# Reading a minibinder interface on a BFN domain protein

The target is a BFN domain-containing protein from Desulfurobacterium, possibly a single domain of it. Its site spans a helical face, neighboring strands and loops, and mixes hydrophobic side chains with charged ones, including several arginines.

Target sequence: MSDSRILTFASVECFTHCEIGMGLHKLSAPYVENRLPVSVSAVMFLPSVYSIEEVLDIRLPAPKAHINGVKVYDEIGNMNVALILSRVLKEKMGVDISVASSAGNGRGTVCLRFNKETFIIRTTNEVRNFPFTDAEKVYRRKAEAVDKTLLLLKALILGDDIPDFVEVLSNGYG

Starting minibinder, 74 residues: DRDFGKVVYDDDEVIYIYDDDDDDGSFDAKYIEVEFFTIKDSDGTRYDITLFYVYDSDGDLIGVYPDSYVTKKN

Every structure and binding outcome here comes from computation, not experiment. Mutations always refer to the binder, and each variant is built on, and compared with, the best design so far.

## Ile39Arg + Tyr55Asp

What happens when Ile39Arg + Tyr55Asp puts charges on the binder's third and fourth strands?

Prediction: Binding is expected to be far weaker. Ile39 rests against target Met79, Ile120 and Leu169. Arginine gains a salt bridge to target Glu167, but leaves Ile120 and brings its positive charge near target Arg122. Meanwhile, Asp55 loses the tyrosine's hydrogen bonds to target Arg87 and Glu91. Either mutation could be costly, and the starting design stays.

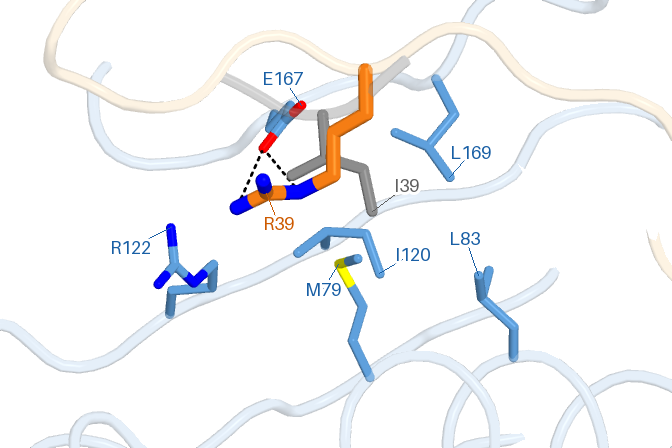
Ile39Arg, with the old side chain in gray, the new in orange, and target residues including Met79, Ile120 and Arg122 in blue. The close-ups each come from a single predicted structure, whose polar contacts are dashed; the discussion ignores those that don't recur across predictions.

## Lys40Arg + Ile62Tyr

How does Lys40Arg + Ile62Tyr, on the third and fifth strands, compare?

Prediction: The pair is predicted to be neutral. Binder residue 40 bonds to target Glu167 through its backbone, which arginine preserves. Tyr62 trades a backbone pairing with target Arg59 for packing and another hydrogen bond there, perhaps an even exchange. Neither mutation is kept.

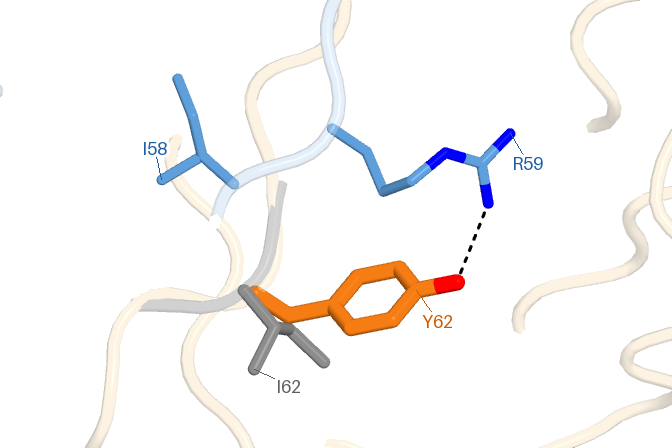
Ile62Tyr beside target Ile58 and Arg59.

## Glu35Ser + Leu61Phe

What does Glu35Ser + Leu61Phe do by shrinking a third-strand residue and enlarging a loop residue?

Prediction: Predicted binding is weaker. Glu35 forms salt bridges with target Arg87 and Arg113, which short, uncharged serine cannot replace. Phe61 still meets target Val88, but gives up Ile58 and the backbone hydrogen bond to Lys92. Both changes may contribute.

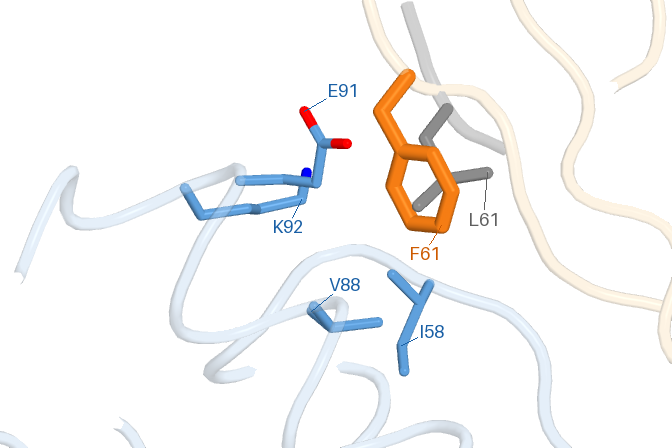
Leu61Phe among target Ile58, Val88, Glu91 and Lys92.

## Ile39Met + Leu61Lys

How do the longer, flexible side chains of Ile39Met + Leu61Lys fare?

Prediction: They are predicted to impair binding. Met39 keeps isoleucine's partners and also reaches target Arg122 and Glu167, although the backbone bond from binder Lys40 to Glu167 disappears. Lys61 loses leucine's packing against target Ile58 and Val88, a hydrophobic patch that plausibly suits a charged residue poorly.

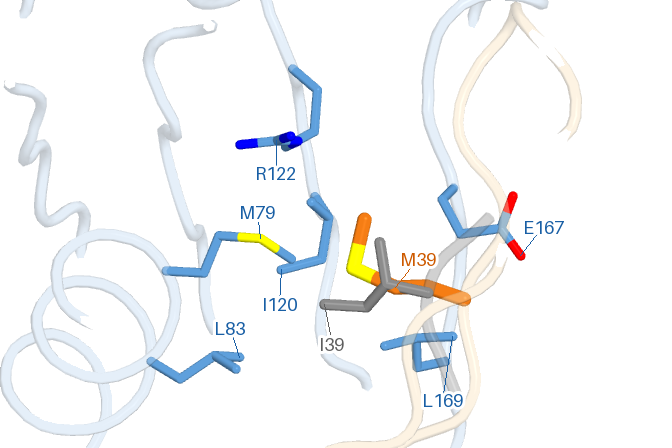
Ile39Met with target Met79, Ile120, Arg122, Glu167 and Leu169.

## Asp23Tyr + Ser42Glu

What follows when Asp23Tyr + Ser42Glu removes an acid from one loop and adds one to another?

Prediction: Predicted binding hardly moves. Binder residue 23 has no lasting target contact in either form. Glu42 loses serine's hydrogen bond to target Arg107 and only grazes Thr124, suggesting that this bond is dispensable. The variant is set aside.

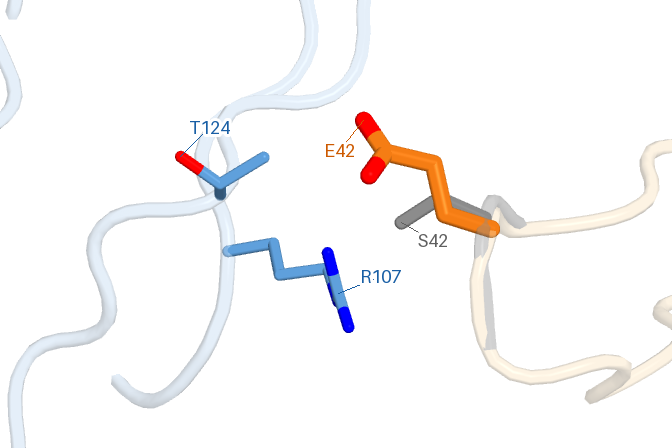
Ser42Glu near target Arg107 and Thr124.

## Asp22Glu + Pro66Gly

Where does Asp22Glu + Pro66Gly land, with a longer loop acid and a more flexible fifth strand?

Prediction: It comes out about level in the prediction. Binder residue 22 stays off the interface, while Gly66 loses most of proline's contact with target Pro61. New packing elsewhere, including binder Ser68 against target Ile76, may offset the losses. Neither change is retained.

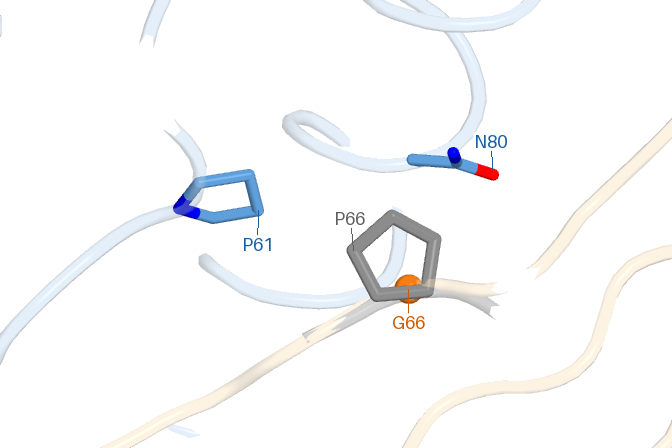
Pro66Gly beside target Pro61 and Asn80.

## Glu35Gln + Ile39Leu

What about Glu35Gln + Ile39Leu, which roughly preserves side-chain size on the third strand?

Prediction: This variant is predicted to be strongly deleterious. Gln35 hydrogen-bonds to target Arg87, but the salt bridges to Arg87 and Arg113 are gone. Leu39 keeps isoleucine's partners, though neighboring binder Lys40 loses its backbone bond to target Glu167. The missing charge is a likely cause, but leucine's different branching cannot be excluded.

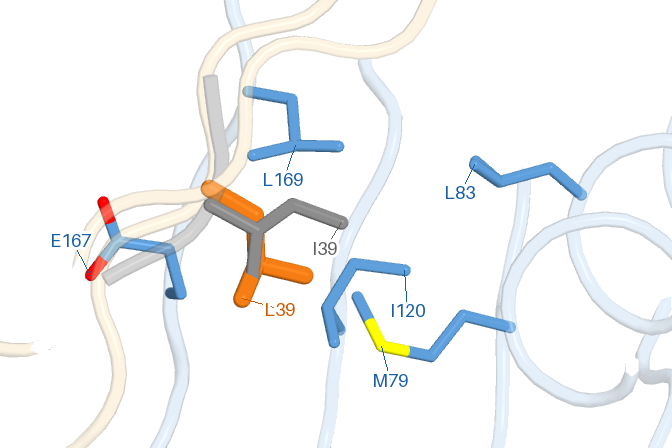
Ile39Leu against target Met79, Ile120 and Leu169.

## Phe37Tyr + Tyr69Asp

How does the interface respond to Phe37Tyr + Tyr69Asp, at aromatic positions on the third and fifth strands?

Prediction: The predicted effect is neutral. Tyr37 stays against target Leu83, Leu169 and Asn171, exchanging contact with Thr118 for a hydrogen bond to Arg113. Asp69 gives up packing with target Pro61 and a bond to the Ala62 backbone. These changes may be minor or may cancel, and neither is kept.

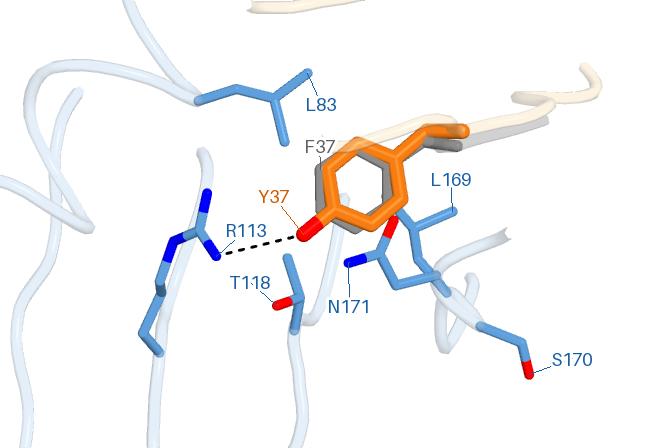
Phe37Tyr among target Leu83, Arg113, Thr118 and Leu169.

## Glu35Lys + Asp43Asn

What results when Glu35Lys + Asp43Asn reverses a strand charge and removes a loop charge?

Prediction: The variant falls far behind in the prediction. Before mutation, Glu35 pairs with target Arg87 and Arg113, and Asp43 with target Arg107. Afterward the binder cannot be placed reliably, so its new contacts are unknown. Lost attraction and repulsion between lysine and the arginines are reasonable guesses.

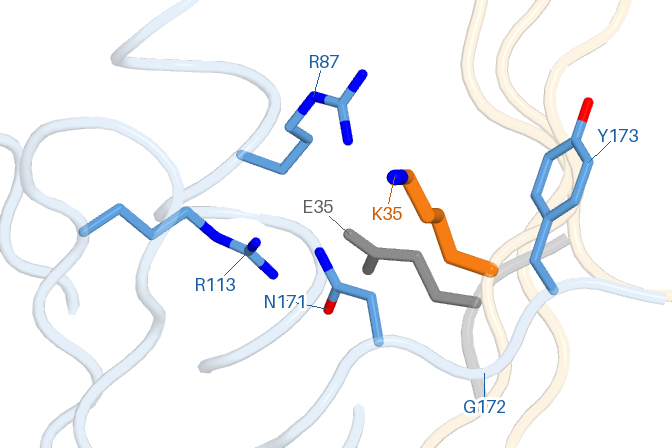
Glu35Lys with target Arg87, Arg113 and Asn171.

## Asp22Tyr + Glu35Pro

And Asp22Tyr + Glu35Pro, with an aromatic ring in a loop and proline in the third strand?

Prediction: Predicted binding is much weaker. Again, no trustworthy bound arrangement emerges. Binder Asp22 has no stable target contact to lose, which casts suspicion on Pro35. Proline lacks both the charge that engages target Arg87 and Arg113 and the backbone NH that strands use for pairing.

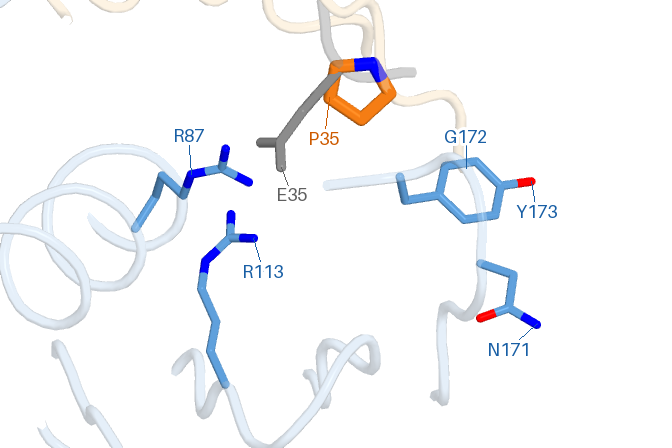
Glu35Pro with target Arg87, Arg113 and Gly172.

## Asp43Val + Leu51Ala

What should we expect from Asp43Val + Leu51Ala, in a loop and on the fourth strand?

Prediction: The pair is predicted to impair binding severely. Val43 forfeits the salt bridge to target Arg107. Leu51 spans Asn80, Leu83 and Ile84 on the target helix, whereas alanine reaches only Ile84. Lost charge pairing and an underfilled interface could each matter.

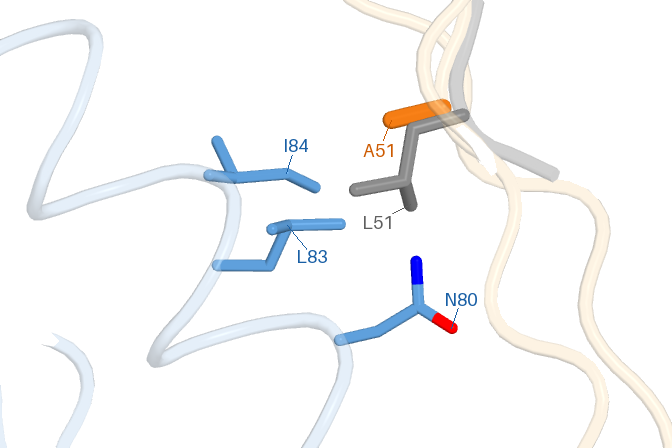
Leu51Ala facing target Asn80, Leu83 and Ile84.

## Asp20Ser + Ile39Val

How does Asp20Ser + Ile39Val fare, trimming a loop residue and a third-strand residue?

Prediction: Computed binding is essentially unchanged. Binder residue 20 has no steady partner on the target before or after. Val39 retains target Met79, Ile120 and Leu169, probably because it shares isoleucine's hydrophobic, beta-branched character. The starting design remains the best design so far.

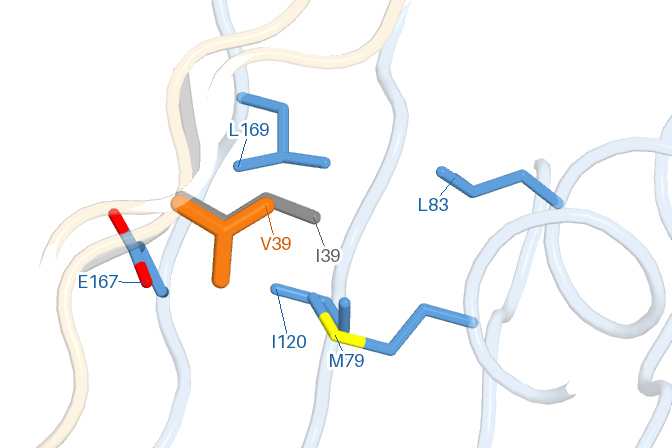
Ile39Val against target Met79, Ile120 and Leu169.

## Phe36Lys + Leu61Ile

What comes of Phe36Lys + Leu61Ile, adding a charge to the third strand and reshaping a loop residue?

Prediction: This variant is predicted to improve binding. Lys36 preserves the backbone pairing with target Gly172, adds a backbone hydrogen bond to Asn171 and leans against Tyr173. Ile61 keeps target Val88 and the backbone bond to Lys92, while exchanging Ile58 for Glu91. Binder Val34 and Phe37 also gain packing along the target's C-terminal tail. A closer fit there may explain the gain, though neither mutation is tested alone. Both are carried forward.

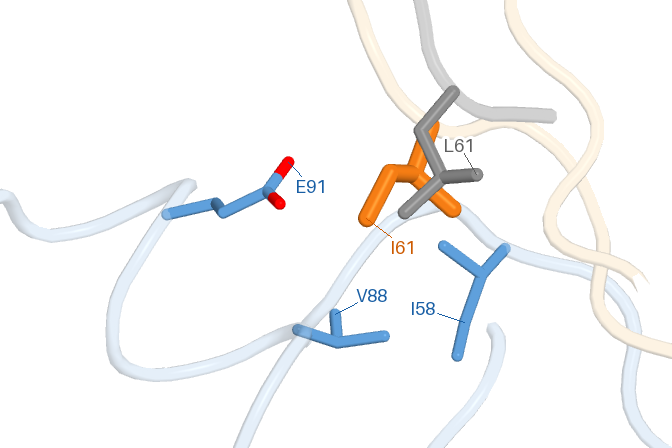
Leu61Ile among target Ile58, Val88 and Glu91.

## Tyr47Phe + Tyr55Trp

What is the effect of exchanging fourth-strand aromatics through Tyr47Phe + Tyr55Trp?

Prediction: The exchange is predicted to be neutral. Phe47 covers target Ile76 and Met79 as tyrosine does. Trp55 loses the hydrogen bonds to target Arg87 and Glu91 but still lies against Glu91, so aromatic bulk may suffice here. The tyrosines stay.

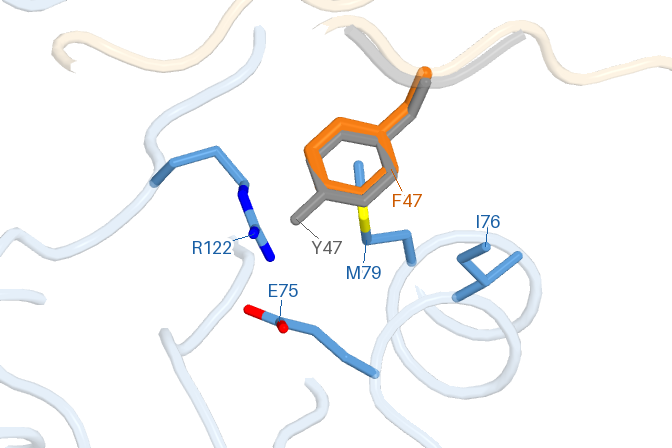
Tyr47Phe near target Glu75, Ile76, Met79 and Arg122.

## Val34Leu + Glu35Phe

How do adjacent hydrophobic replacements on the third strand, Val34Leu + Glu35Phe, perform?

Prediction: They come out behind in the prediction. Phe35 touches target Gly174 instead of forming salt bridges with Arg87 and Arg113. Leu34 loses valine's contact with target Tyr173, and binder Lys36 loses its backbone pairing with target Gly172. Both the missing charge and the rearranged tail contacts may contribute.

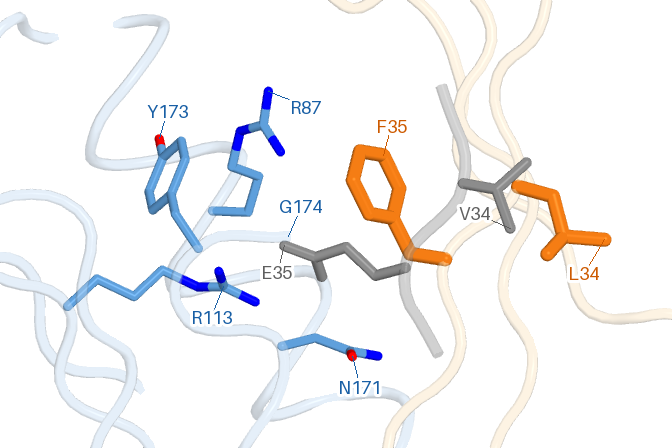
Val34Leu + Glu35Phe with target Arg87, Arg113, Tyr173 and Gly174.

## Asp19Glu + Glu33Arg

What happens when Asp19Glu + Glu33Arg lengthens a loop acid and reverses a third-strand charge?

Prediction: Predicted binding stays about the same. Glu19 loses aspartate's salt bridge to target Arg59, and Arg33 replaces a salt bridge to target Arg87 with a nearby like charge. The contacts do not explain this tolerance, and neither mutation is adopted.

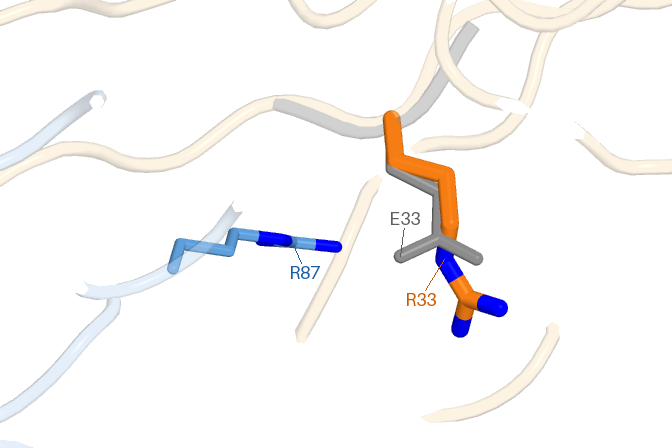
Glu33Arg beside target Arg87.

## Asp24Tyr + Gly63Ser

Where does Asp24Tyr + Gly63Ser land, enlarging a loop residue and a fifth-strand residue?

Prediction: It comes out ahead in the prediction. Gly63 only brushes target Arg59, whereas serine settles against it. Binder Ile61 also gains target Ile58, and binder Pro66 gains target Asn80. Binder residue 24 has no lasting target contact either way, making serine the likelier contributor, although an indirect effect of tyrosine remains possible. Both join the best design so far.

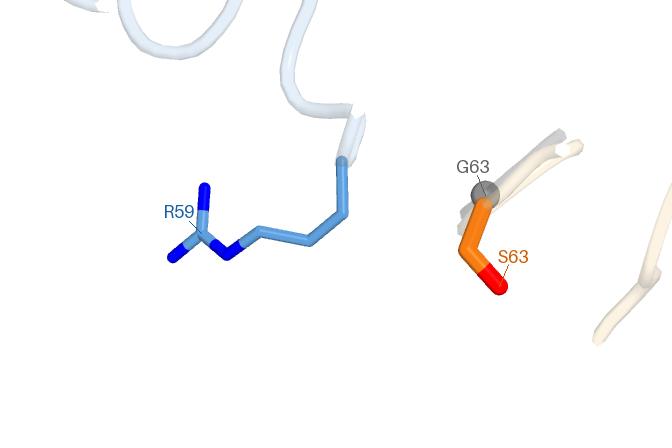
Gly63Ser beside target Arg59.

## Gly5Ile + Val64Thr

What does Gly5Ile + Val64Thr do by adding bulk to a loop and a hydroxyl to the fifth strand?

Prediction: The pair is predicted to be deleterious. Binder residue 5 remains off the interface. Thr64 keeps valine's backbone pairing with target Arg59 and its packing against Ile84, and adds a hydrogen bond to the Arg59 backbone. Other contacts shift both ways, leaving no clear explanation. A polar group beside target Ile84 may be unfavorable, or the binder loop may need glycine. Neither mutation is kept.

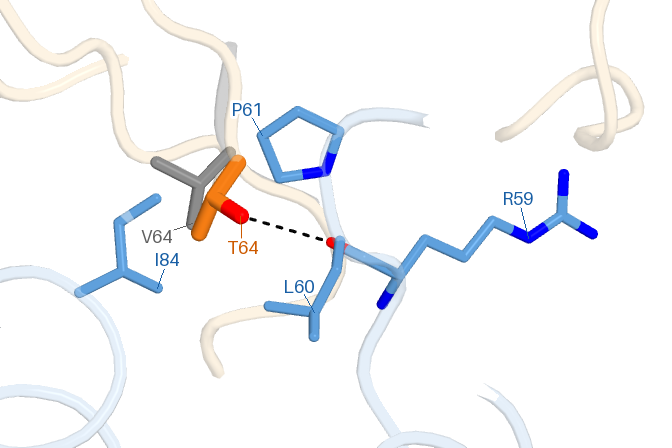
Val64Thr with target Arg59, Leu60, Pro61 and Ile84.

## The resulting design

The best design overall carries Asp24Tyr + Phe36Lys + Leu61Ile + Gly63Ser. Its predicted binding is far stronger than that of the starting design, and its interface is modelled with confidence.

Final sequence: DRDFGKVVYDDDEVIYIYDDDDDYGSFDAKYIEVEKFTIKDSDGTRYDITLFYVYDSDGDIISVYPDSYVTKKN

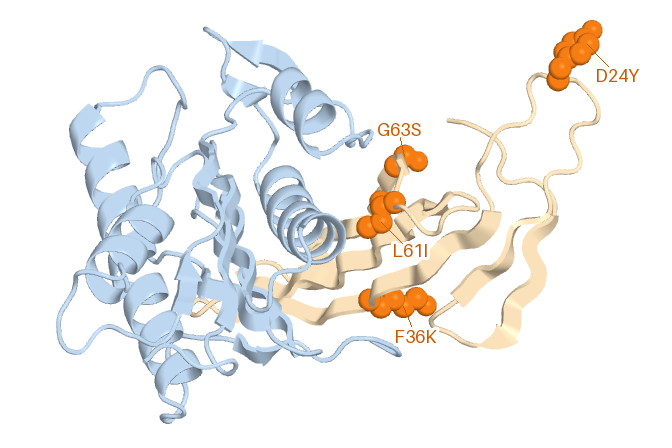
The final complex, with the target in pale blue, the binder in pale orange and side chains that differ from the start as orange spheres.

## What does this target want from a binder?

The predictions favor a hydrophobic center flanked by well-placed acids. Binder Glu35, facing target Arg87 and Arg113, is the clearest case: every variant replacing it falls behind, though each carries a second mutation. Binder Asp41 and Asp43 provide similar pairing with target Arg107, whereas the salt bridges from binder positions 19 and 33 appear dispensable.

In the binder's center, the favored pattern is an aromatic at 37, isoleucine or valine at 39, and leucine at 51, together covering target Met79, Leu83, Ile84, Ile120 and Leu169. Aromatics at binder positions 47 and 55 and a branched aliphatic residue at 61 extend along the target helix. At the edges, the predictions favor backbone pairing with target Gly172 and Arg59, supplied by binder Lys36, Ile62 and Val64, with Ser63 adding packing.

Because the mutations come in pairs, the cautions are inferences too. The predictions argue against removing the binder's acid at 35, putting positive charge at 39 or 61, shrinking 51, or making 64 polar.